Client: The target is a DUF6922 domain-containing protein from Cytophagales: MDTTSKSTKPNISSLAFWDVDFEKINYQKNSLFVMEKVLNYGPWDDIINLIKYYGEERIRQEIVNSTYLSKEVLNFVCFYFRLSPDDFTCYKERQSQNPLWIY

The starting nanobody, numbered sequentially, is: EVQLVESGGGLVQPGRSLTLSCAASGSTTLPYIDGWYRQAPGKQRELVAAIRDSRTFYADSVKGRFTISRDNAKNSIYLQMNSLRPEDTALYYCARLVFGEGSPVYWGQGTQVTVSS

In silico complex, binder last:
């Protein structure tokens, strides 16, 4: 289905968005930022609605470019989206600087 | 359409074990993830454990104590809960998230687990 037929924003709360004007978020241009905030800091109901809005494939393609995911969140997204920690830029950068650091 | 029915909740003493069951009926040809979620009064719902094919995920708070499993012949999902603590007290929900457009989530009605002396 064409993603342009979906609503203009996901059904998520402002809980993860303490540092921006929540009402001005552009969910198409700032998708990775939204994914990071909700996955790291949002409640599970927001995570479910994030997945409904962007879809599995779009999140899978974009989340690997995240600048930060917590250890538990990285484990979850690898499970859910069938990814490896080695697919993530933030994980590879940490491993190159500290090879003993693990997720 | 998928329907999920949980069972196995109850009142147990700390340190004891309990097994939750989730019977699924209906089917889909699309891939899906089954999981157990819990919600204590006044708290947000949290993912406890999930299973997709042979891969599993556990929240850090339950790793080493809880085990999710799946019986495809019975179309059933289980949560083995060992070394139960008062903090595990919650309403436990089984859920199935089906991949695809809309990404529907099917929820059970929940089964109460109370861990108290």
């Amino acid at each position: 289905m064409d993603t342009t037929s979906k609503s203009t924003k996901p059904n998520i709360s402002s809980l993860a968005f303490w540092d921006v004007d929540f009402e001005k978020i552009n969910y198409q241009k700032n998708s990775l930022f939204v994914m990071e905030k909700v996955l790291n800091y949002g409640p599970w109901d927001d995570i479910i609605n994030l997945i409904k809005y962007y879809g599995e494939e779009r999140i899978r393609q974009e989340i690997v470019n995240s600048t930060y995911l917590s250890k538990e969140v990285l484990n979850f997204v690898c499970f859910y989206f069938r990814l490896s920690p080695d697919d993530f830029t933030c994980y590879k950068e940490r491993q190159s600087q500290n090879p003993l650091w693990i997720y | 359409e998928v329907q999920l029915v949980e069972s196995g909740g109850g009142l147990v003493q700390p340190g004891r074990s309990l097994t939750l069951s989730c019977a699924a009926s209906g089917s889909t040809t699309l891939p899906y993830i089954d999981g157990w979620y819990r919600q204590a009064p006044g708290k947000q719902r949290e993912l406890v454990a999930a299973i997709r094919d042979s891969r599993t995920f556990y929240a850090d708070s339950v790793k080493g104590r809880f085990t999710i499993s799946r019986d495809n012949a019975k179309n059933s999902i289980y949560l083995q809960m060992n070394s139960l603590r008062p903090e595990d007290t919650a309403l436990y929900y089984c859920a199935r998230l089906v991949f695809g457009e809309g990404s529907p989530v099917y929820w059970g009605q929940g089964t109460q687990v109370t861990v108290s002396s």

Consultant: All structures and binding effects here are model predictions, so experiments might show something different.

Client: Is the nanobody's R52Y+G102S variant a poorer binder than the starting template?

Consultant: Yes, it is predicted to be far poorer. In CDR2, R52 forms a salt bridge with target E56, hydrogen-bonds to the backbone of target Y80 and lies against target F79 and R82. G102 in CDR3 only grazes target K52. Tyrosine cannot keep the salt bridge, but with two edits and no reliable pose, the cause is uncertain.

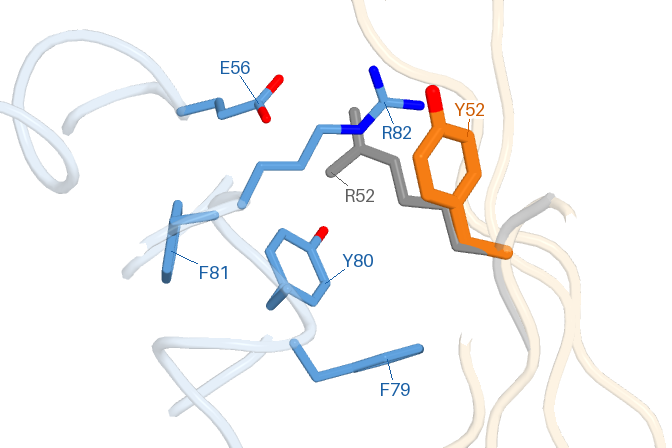
R52Y is overlaid on the template's pose, with the old side chain gray, the new one orange and target residues, including E56 and Y80, blue. Each close-up shows one of several predicted models, with close polar atoms joined by dashes; the discussion ignores those that don't recur across predictions.

Client: Does R52E raise, lower or preserve binding?

Consultant: It lowers predicted binding sharply, leaving no dependable pose. Glutamate is shorter than arginine, cannot donate the hydrogen bond to target Y80 and would probably repel target E56.

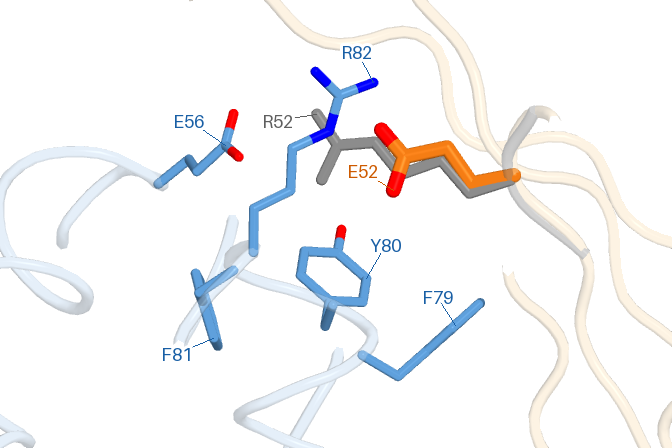
R52E is overlaid on the template's pose near target E56, Y80 and R82.

Client: Does F99L+S103L, in CDR3, sacrifice binding strength?

Consultant: No, predicted strength improves, and this design becomes the template. F99 rests on target E56 and Y80, whereas L99 only brushes Y80. S103 touches target K52, and L103 reaches I51 as well, so added hydrophobic contact may explain the gain, though neither edit is tested alone. Elsewhere, binder G102 gains a backbone hydrogen bond to target K52, while binder D53 loses its salt bridge to target R82.

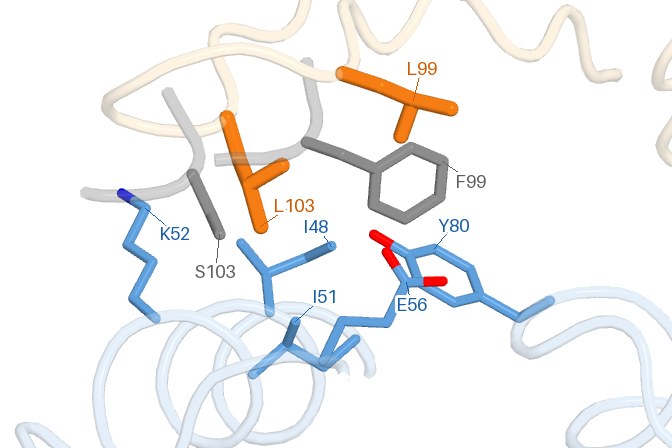
F99L+S103L is shown with target I51, K52, E56 and Y80.

Client: Should I expect R52N+F57V to leave binding intact, or change it?

Consultant: Expect a large change for the worse. In the template, CDR2 residue F57 spreads across target E72, N75, F76 and F79, and R52 still bonds to the target's Y80 backbone. The design cannot be placed reliably, but both replacements may be too short to keep those contacts.

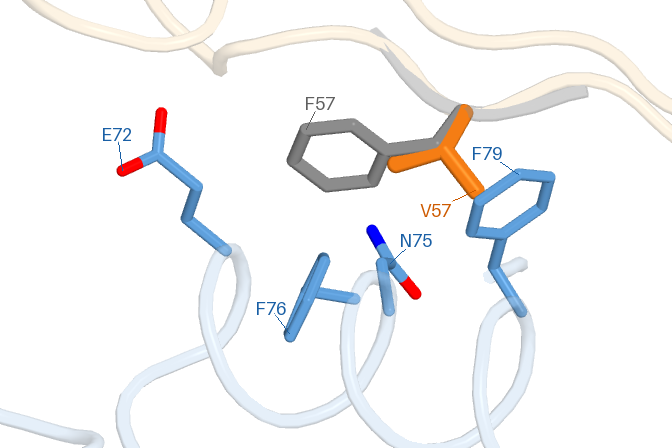
F57V is overlaid on the template's pose beside target E72, N75, F76 and F79.

Client: Should A50F+A59Y be considered a gain-of-binding variant?

Consultant: No, it loses much of its predicted binding. Both alanines are in CDR2, with A50 against target F79 and A59 just reaching target E72. Two aromatic rings might crowd this face, although there is no trustworthy pose to show it.

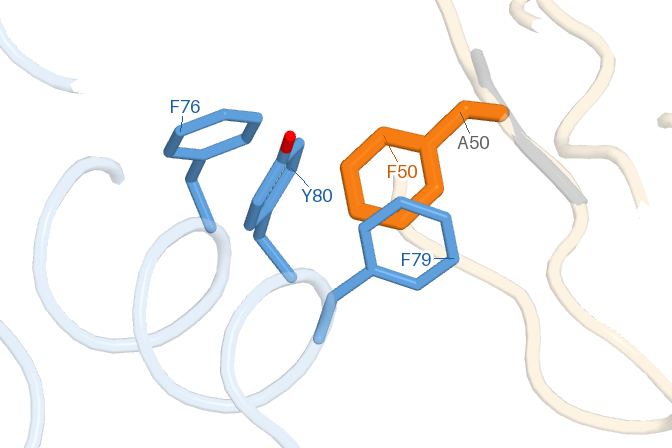
A50F is overlaid on the template's pose near target F76, F79 and Y80.

Client: Would R52L+R55D disrupt binding?

Consultant: Yes, modelled binding is severely disrupted, and the pose is unresolved. These CDR2 arginines both lie against target F79 and R82, and each hydrogen-bonds to the target backbone, R52 at Y80 and R55 at C78. Neither new side chain can donate such a bond, which may contribute.

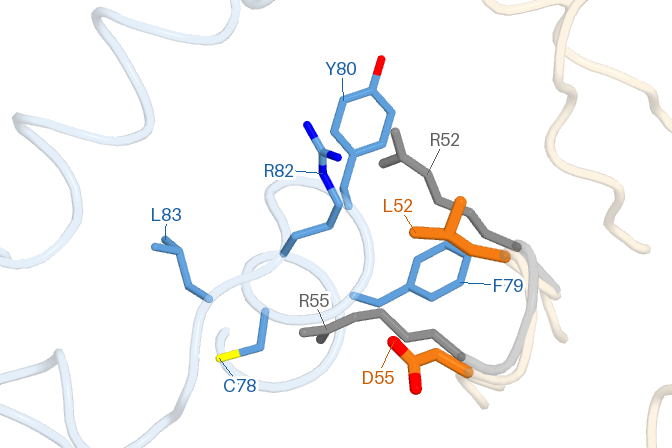
R52L+R55D is overlaid on the template's pose beside target C78, F79, Y80 and R82.

Client: Is the V105Q variant a poorer binder than the template?

Consultant: Yes, far poorer in the prediction. V105 in CDR3 has no steady target contact, and glutamine only skims target I48. Yet the pose shifts: binder L103 leaves target I51, binder R55 leaves target R82, and binder G102 loses its bond to target K52. Valine may help hold the loop in shape.

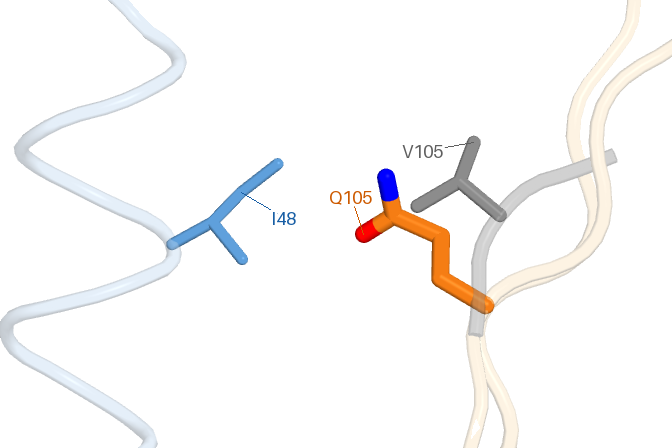
V105Q is shown beside target I48.

Client: Tell me whether I51F+F57V raises, lowers or preserves binding.

Consultant: It greatly lowers computed binding, with no settled pose. The binder's own I51, in CDR2, hardly meets target F79, so a ring there might disturb the loop itself. Valine at 57 again removes a broad aromatic contact, but the two effects cannot be separated.

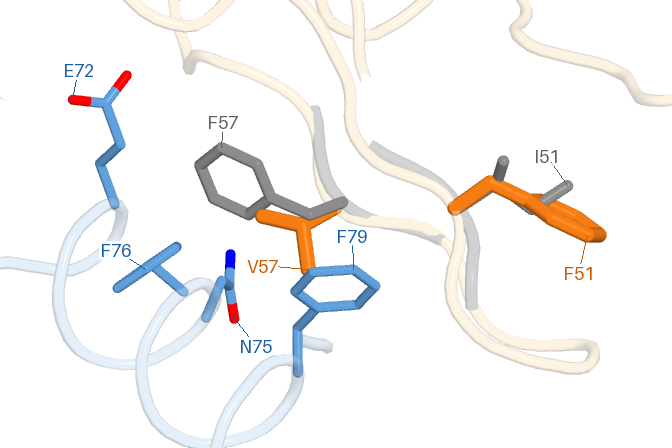
I51F+F57V is overlaid on the template's pose near target N75, F76 and F79.

Client: Does I51F+L99S sacrifice binding strength?

Consultant: Yes, a great deal of predicted strength is lost, along with any reliable pose. Binder I51 and L99 only brush target F79 and Y80, respectively, so their contacts do not explain the drop.

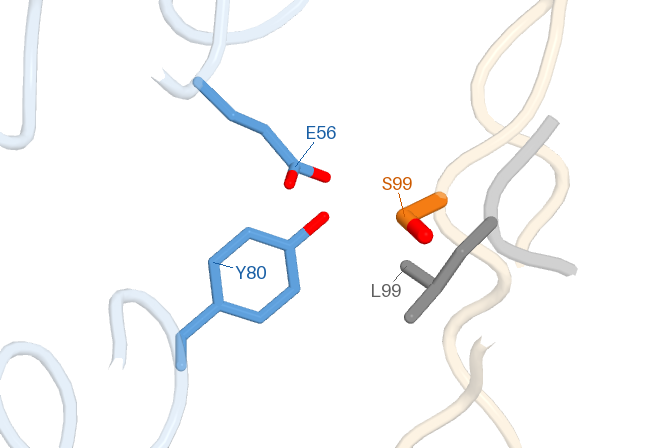
L99S is shown with target E56 and Y80.

Client: Should I expect A50F alone to leave binding intact?

Consultant: No, predicted binding changes much for the worse. Alanine touches only target F79, while phenylalanine reaches W44 and F76 too. However, the binder's framework residue L47 loses those same two partners. The ring seems to displace a useful neighbour, so more contacts at one position need not mean a better interface.

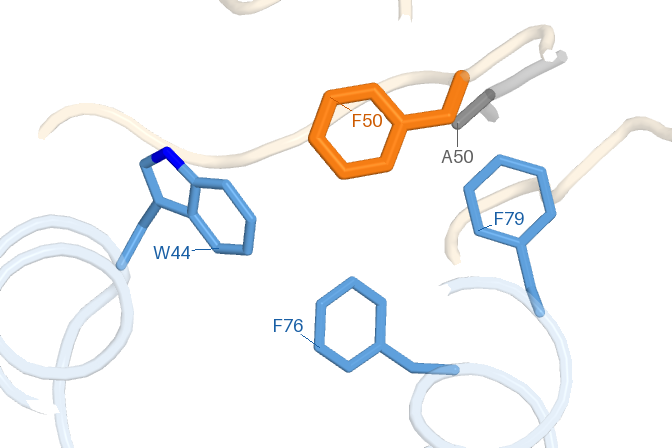
A50F is shown among target W44, F76 and F79.

Client: Does R55Y+F57T count as a gain-of-binding variant?

Consultant: No, it is predicted to lose binding heavily, and its placement is uncertain. Tyrosine replaces the arginine bonded to target C78, and small, polar threonine probably covers target F76 and F79 less well than phenylalanine does. Either edit could contribute.

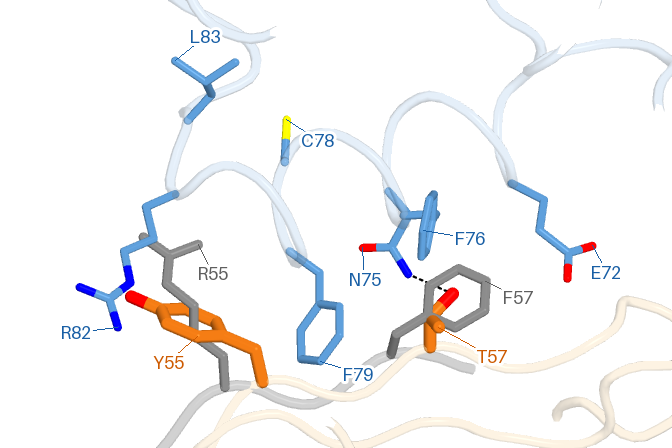
R55Y+F57T is shown with target F76, C78, F79 and R82.

Client: Would A50W+L103W disrupt binding?

Consultant: Yes, badly, according to the prediction, which yields no firm pose. Tryptophan at 50, beside target F79, is even larger than the unfavourable phenylalanine. That could suffice, so it remains unclear whether tryptophan can replace binder L103 against target I51 and K52.

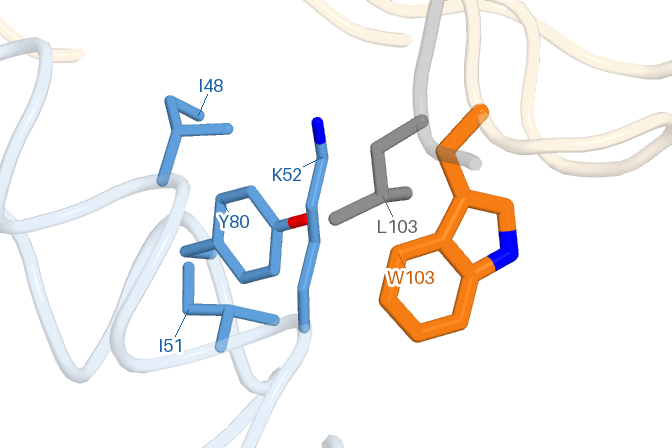
L103W is overlaid on the template's pose near target I48, I51 and K52.

Client: Is the F57M variant a poorer binder than the template?

Consultant: Yes, it is modelled as far poorer and cannot be placed with confidence. Methionine is still hydrophobic, which suggests that the target patch around F76 and F79 prefers the flat, rigid ring specifically.

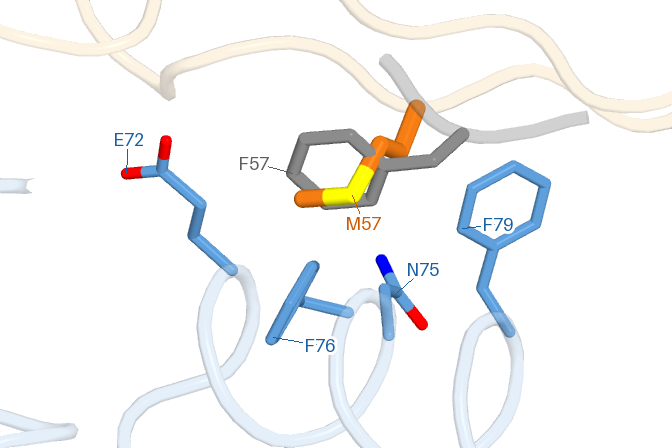
F57M is shown with target E72, N75, F76 and F79.

Client: Does R55K raise, lower or preserve binding?

Consultant: It raises predicted binding and is carried into the template. Lysine stays on target F79 but gives up arginine's contact with target R82 and its hydrogen bond to target C78. Those losses do not readily explain a gain, though less positive charge close to R82 might help.

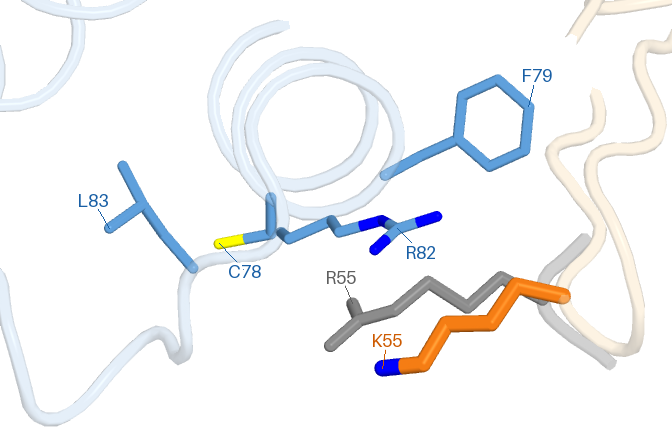
R55K is shown with target C78, F79 and R82.

Client: Does I33F+R52W sacrifice binding strength?

Consultant: Yes, computed strength falls steeply, and no clear pose emerges. I33 in CDR1 sits on target F79 and Y80, which binder R52 also contacts. Larger rings may crowd this shared patch, and losing arginine is suspect because every design replacing it fares much worse.

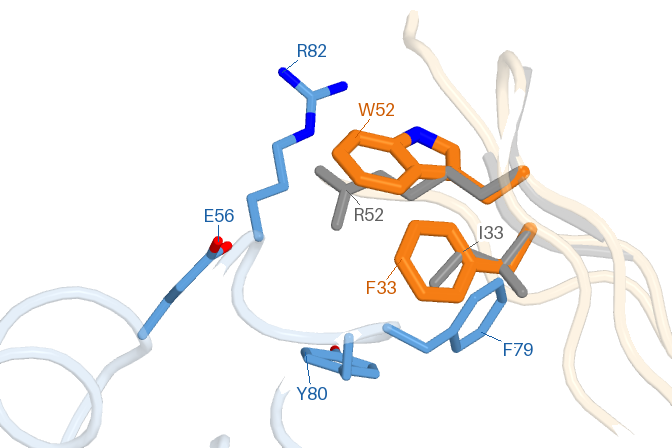
I33F+R52W is overlaid on the template's pose near target E56, F79, Y80 and R82.

Client: Should I expect K55S+P104R to leave binding intact, or change it?

Consultant: Expect a change for the better, and both edits join the template. Serine keeps lysine's contact with target F79, while CDR3 position 104 has no steady partner before or after. Binder L103 and V105 now settle against target I48, and binder L97 leaves target Y80. Removing proline may let the loop adjust, but neither edit can take the credit alone.

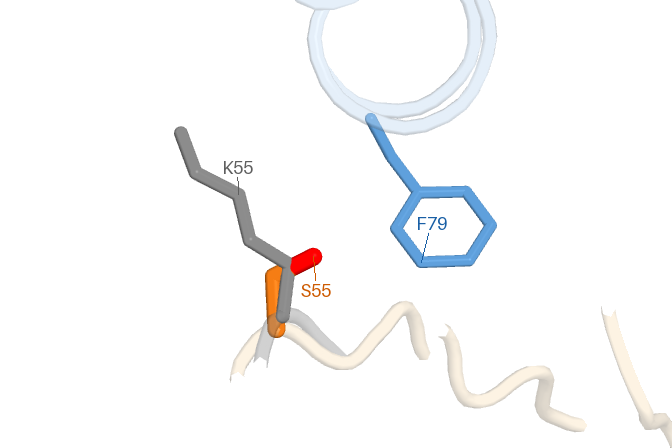
K55S is shown beside target F79.

Client: Should S55V be considered a gain-of-binding variant?

Consultant: No, predicted binding is about the same, so the template keeps serine. Both side chains rest on target F79, and binder F57 loses its contact with target E72 at no evident cost.

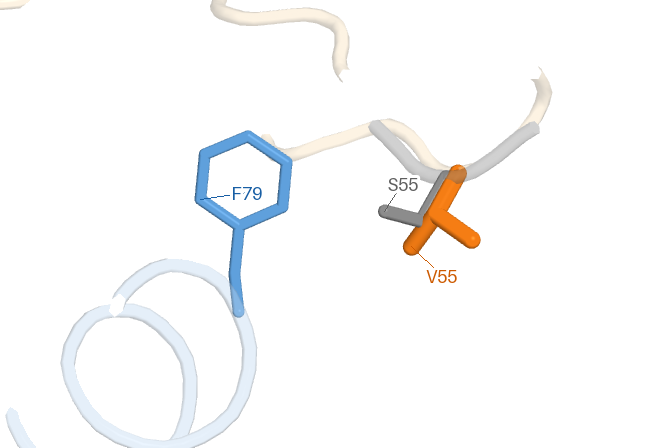
S55V is shown beside target F79.

Client: Which design comes out best overall?

Consultant: The one carrying R55S+F99L+S103L+P104R, which is predicted to bind far better than the start and has a confidently modelled interface: EVQLVESGGGLVQPGRSLTLSCAASGSTTLPYIDGWYRQAPGKQRELVAAIRDSSTFYADSVKGRFTISRDNAKNSIYLQMNSLRPEDTALYYCARLVLGEGLRVYWGQGTQVTVSS

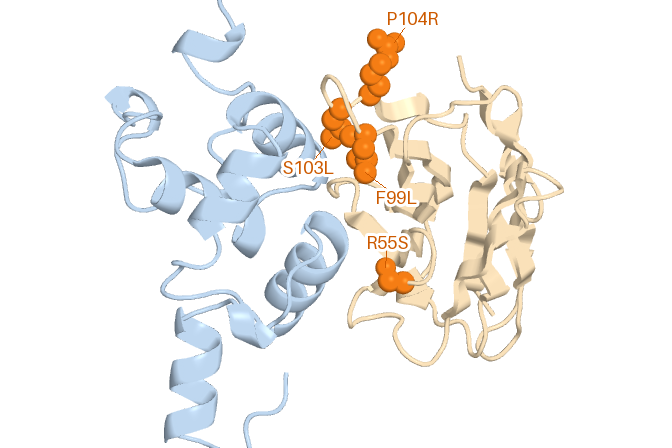
The final complex shows the target in pale blue, the binder in pale orange and the side chains that differ from the start as orange spheres.

Client: What does this target want from a binder?

Consultant: The predictions favour close hydrophobic packing on the target's W44, F76, F79 and Y80. On the binder, that means an aromatic ring at 57, a small residue at 50, aliphatic I33 and L47, and framework Y37. They also favour arginine at 52, which reaches the target's Y80 backbone. In CDR3, the best design sets aliphatic L97, L103 and V105 against target I48, with L103 extending to target I51 and K52.

Binder position 55 is more forgiving: lysine outranks arginine, and serine and valine fare alike. The predictions argue against bulk at 50, replacing R52 or F57, and glutamine at 105. Phenylalanine at binder position 51 also deserves caution, although it appears only alongside other edits.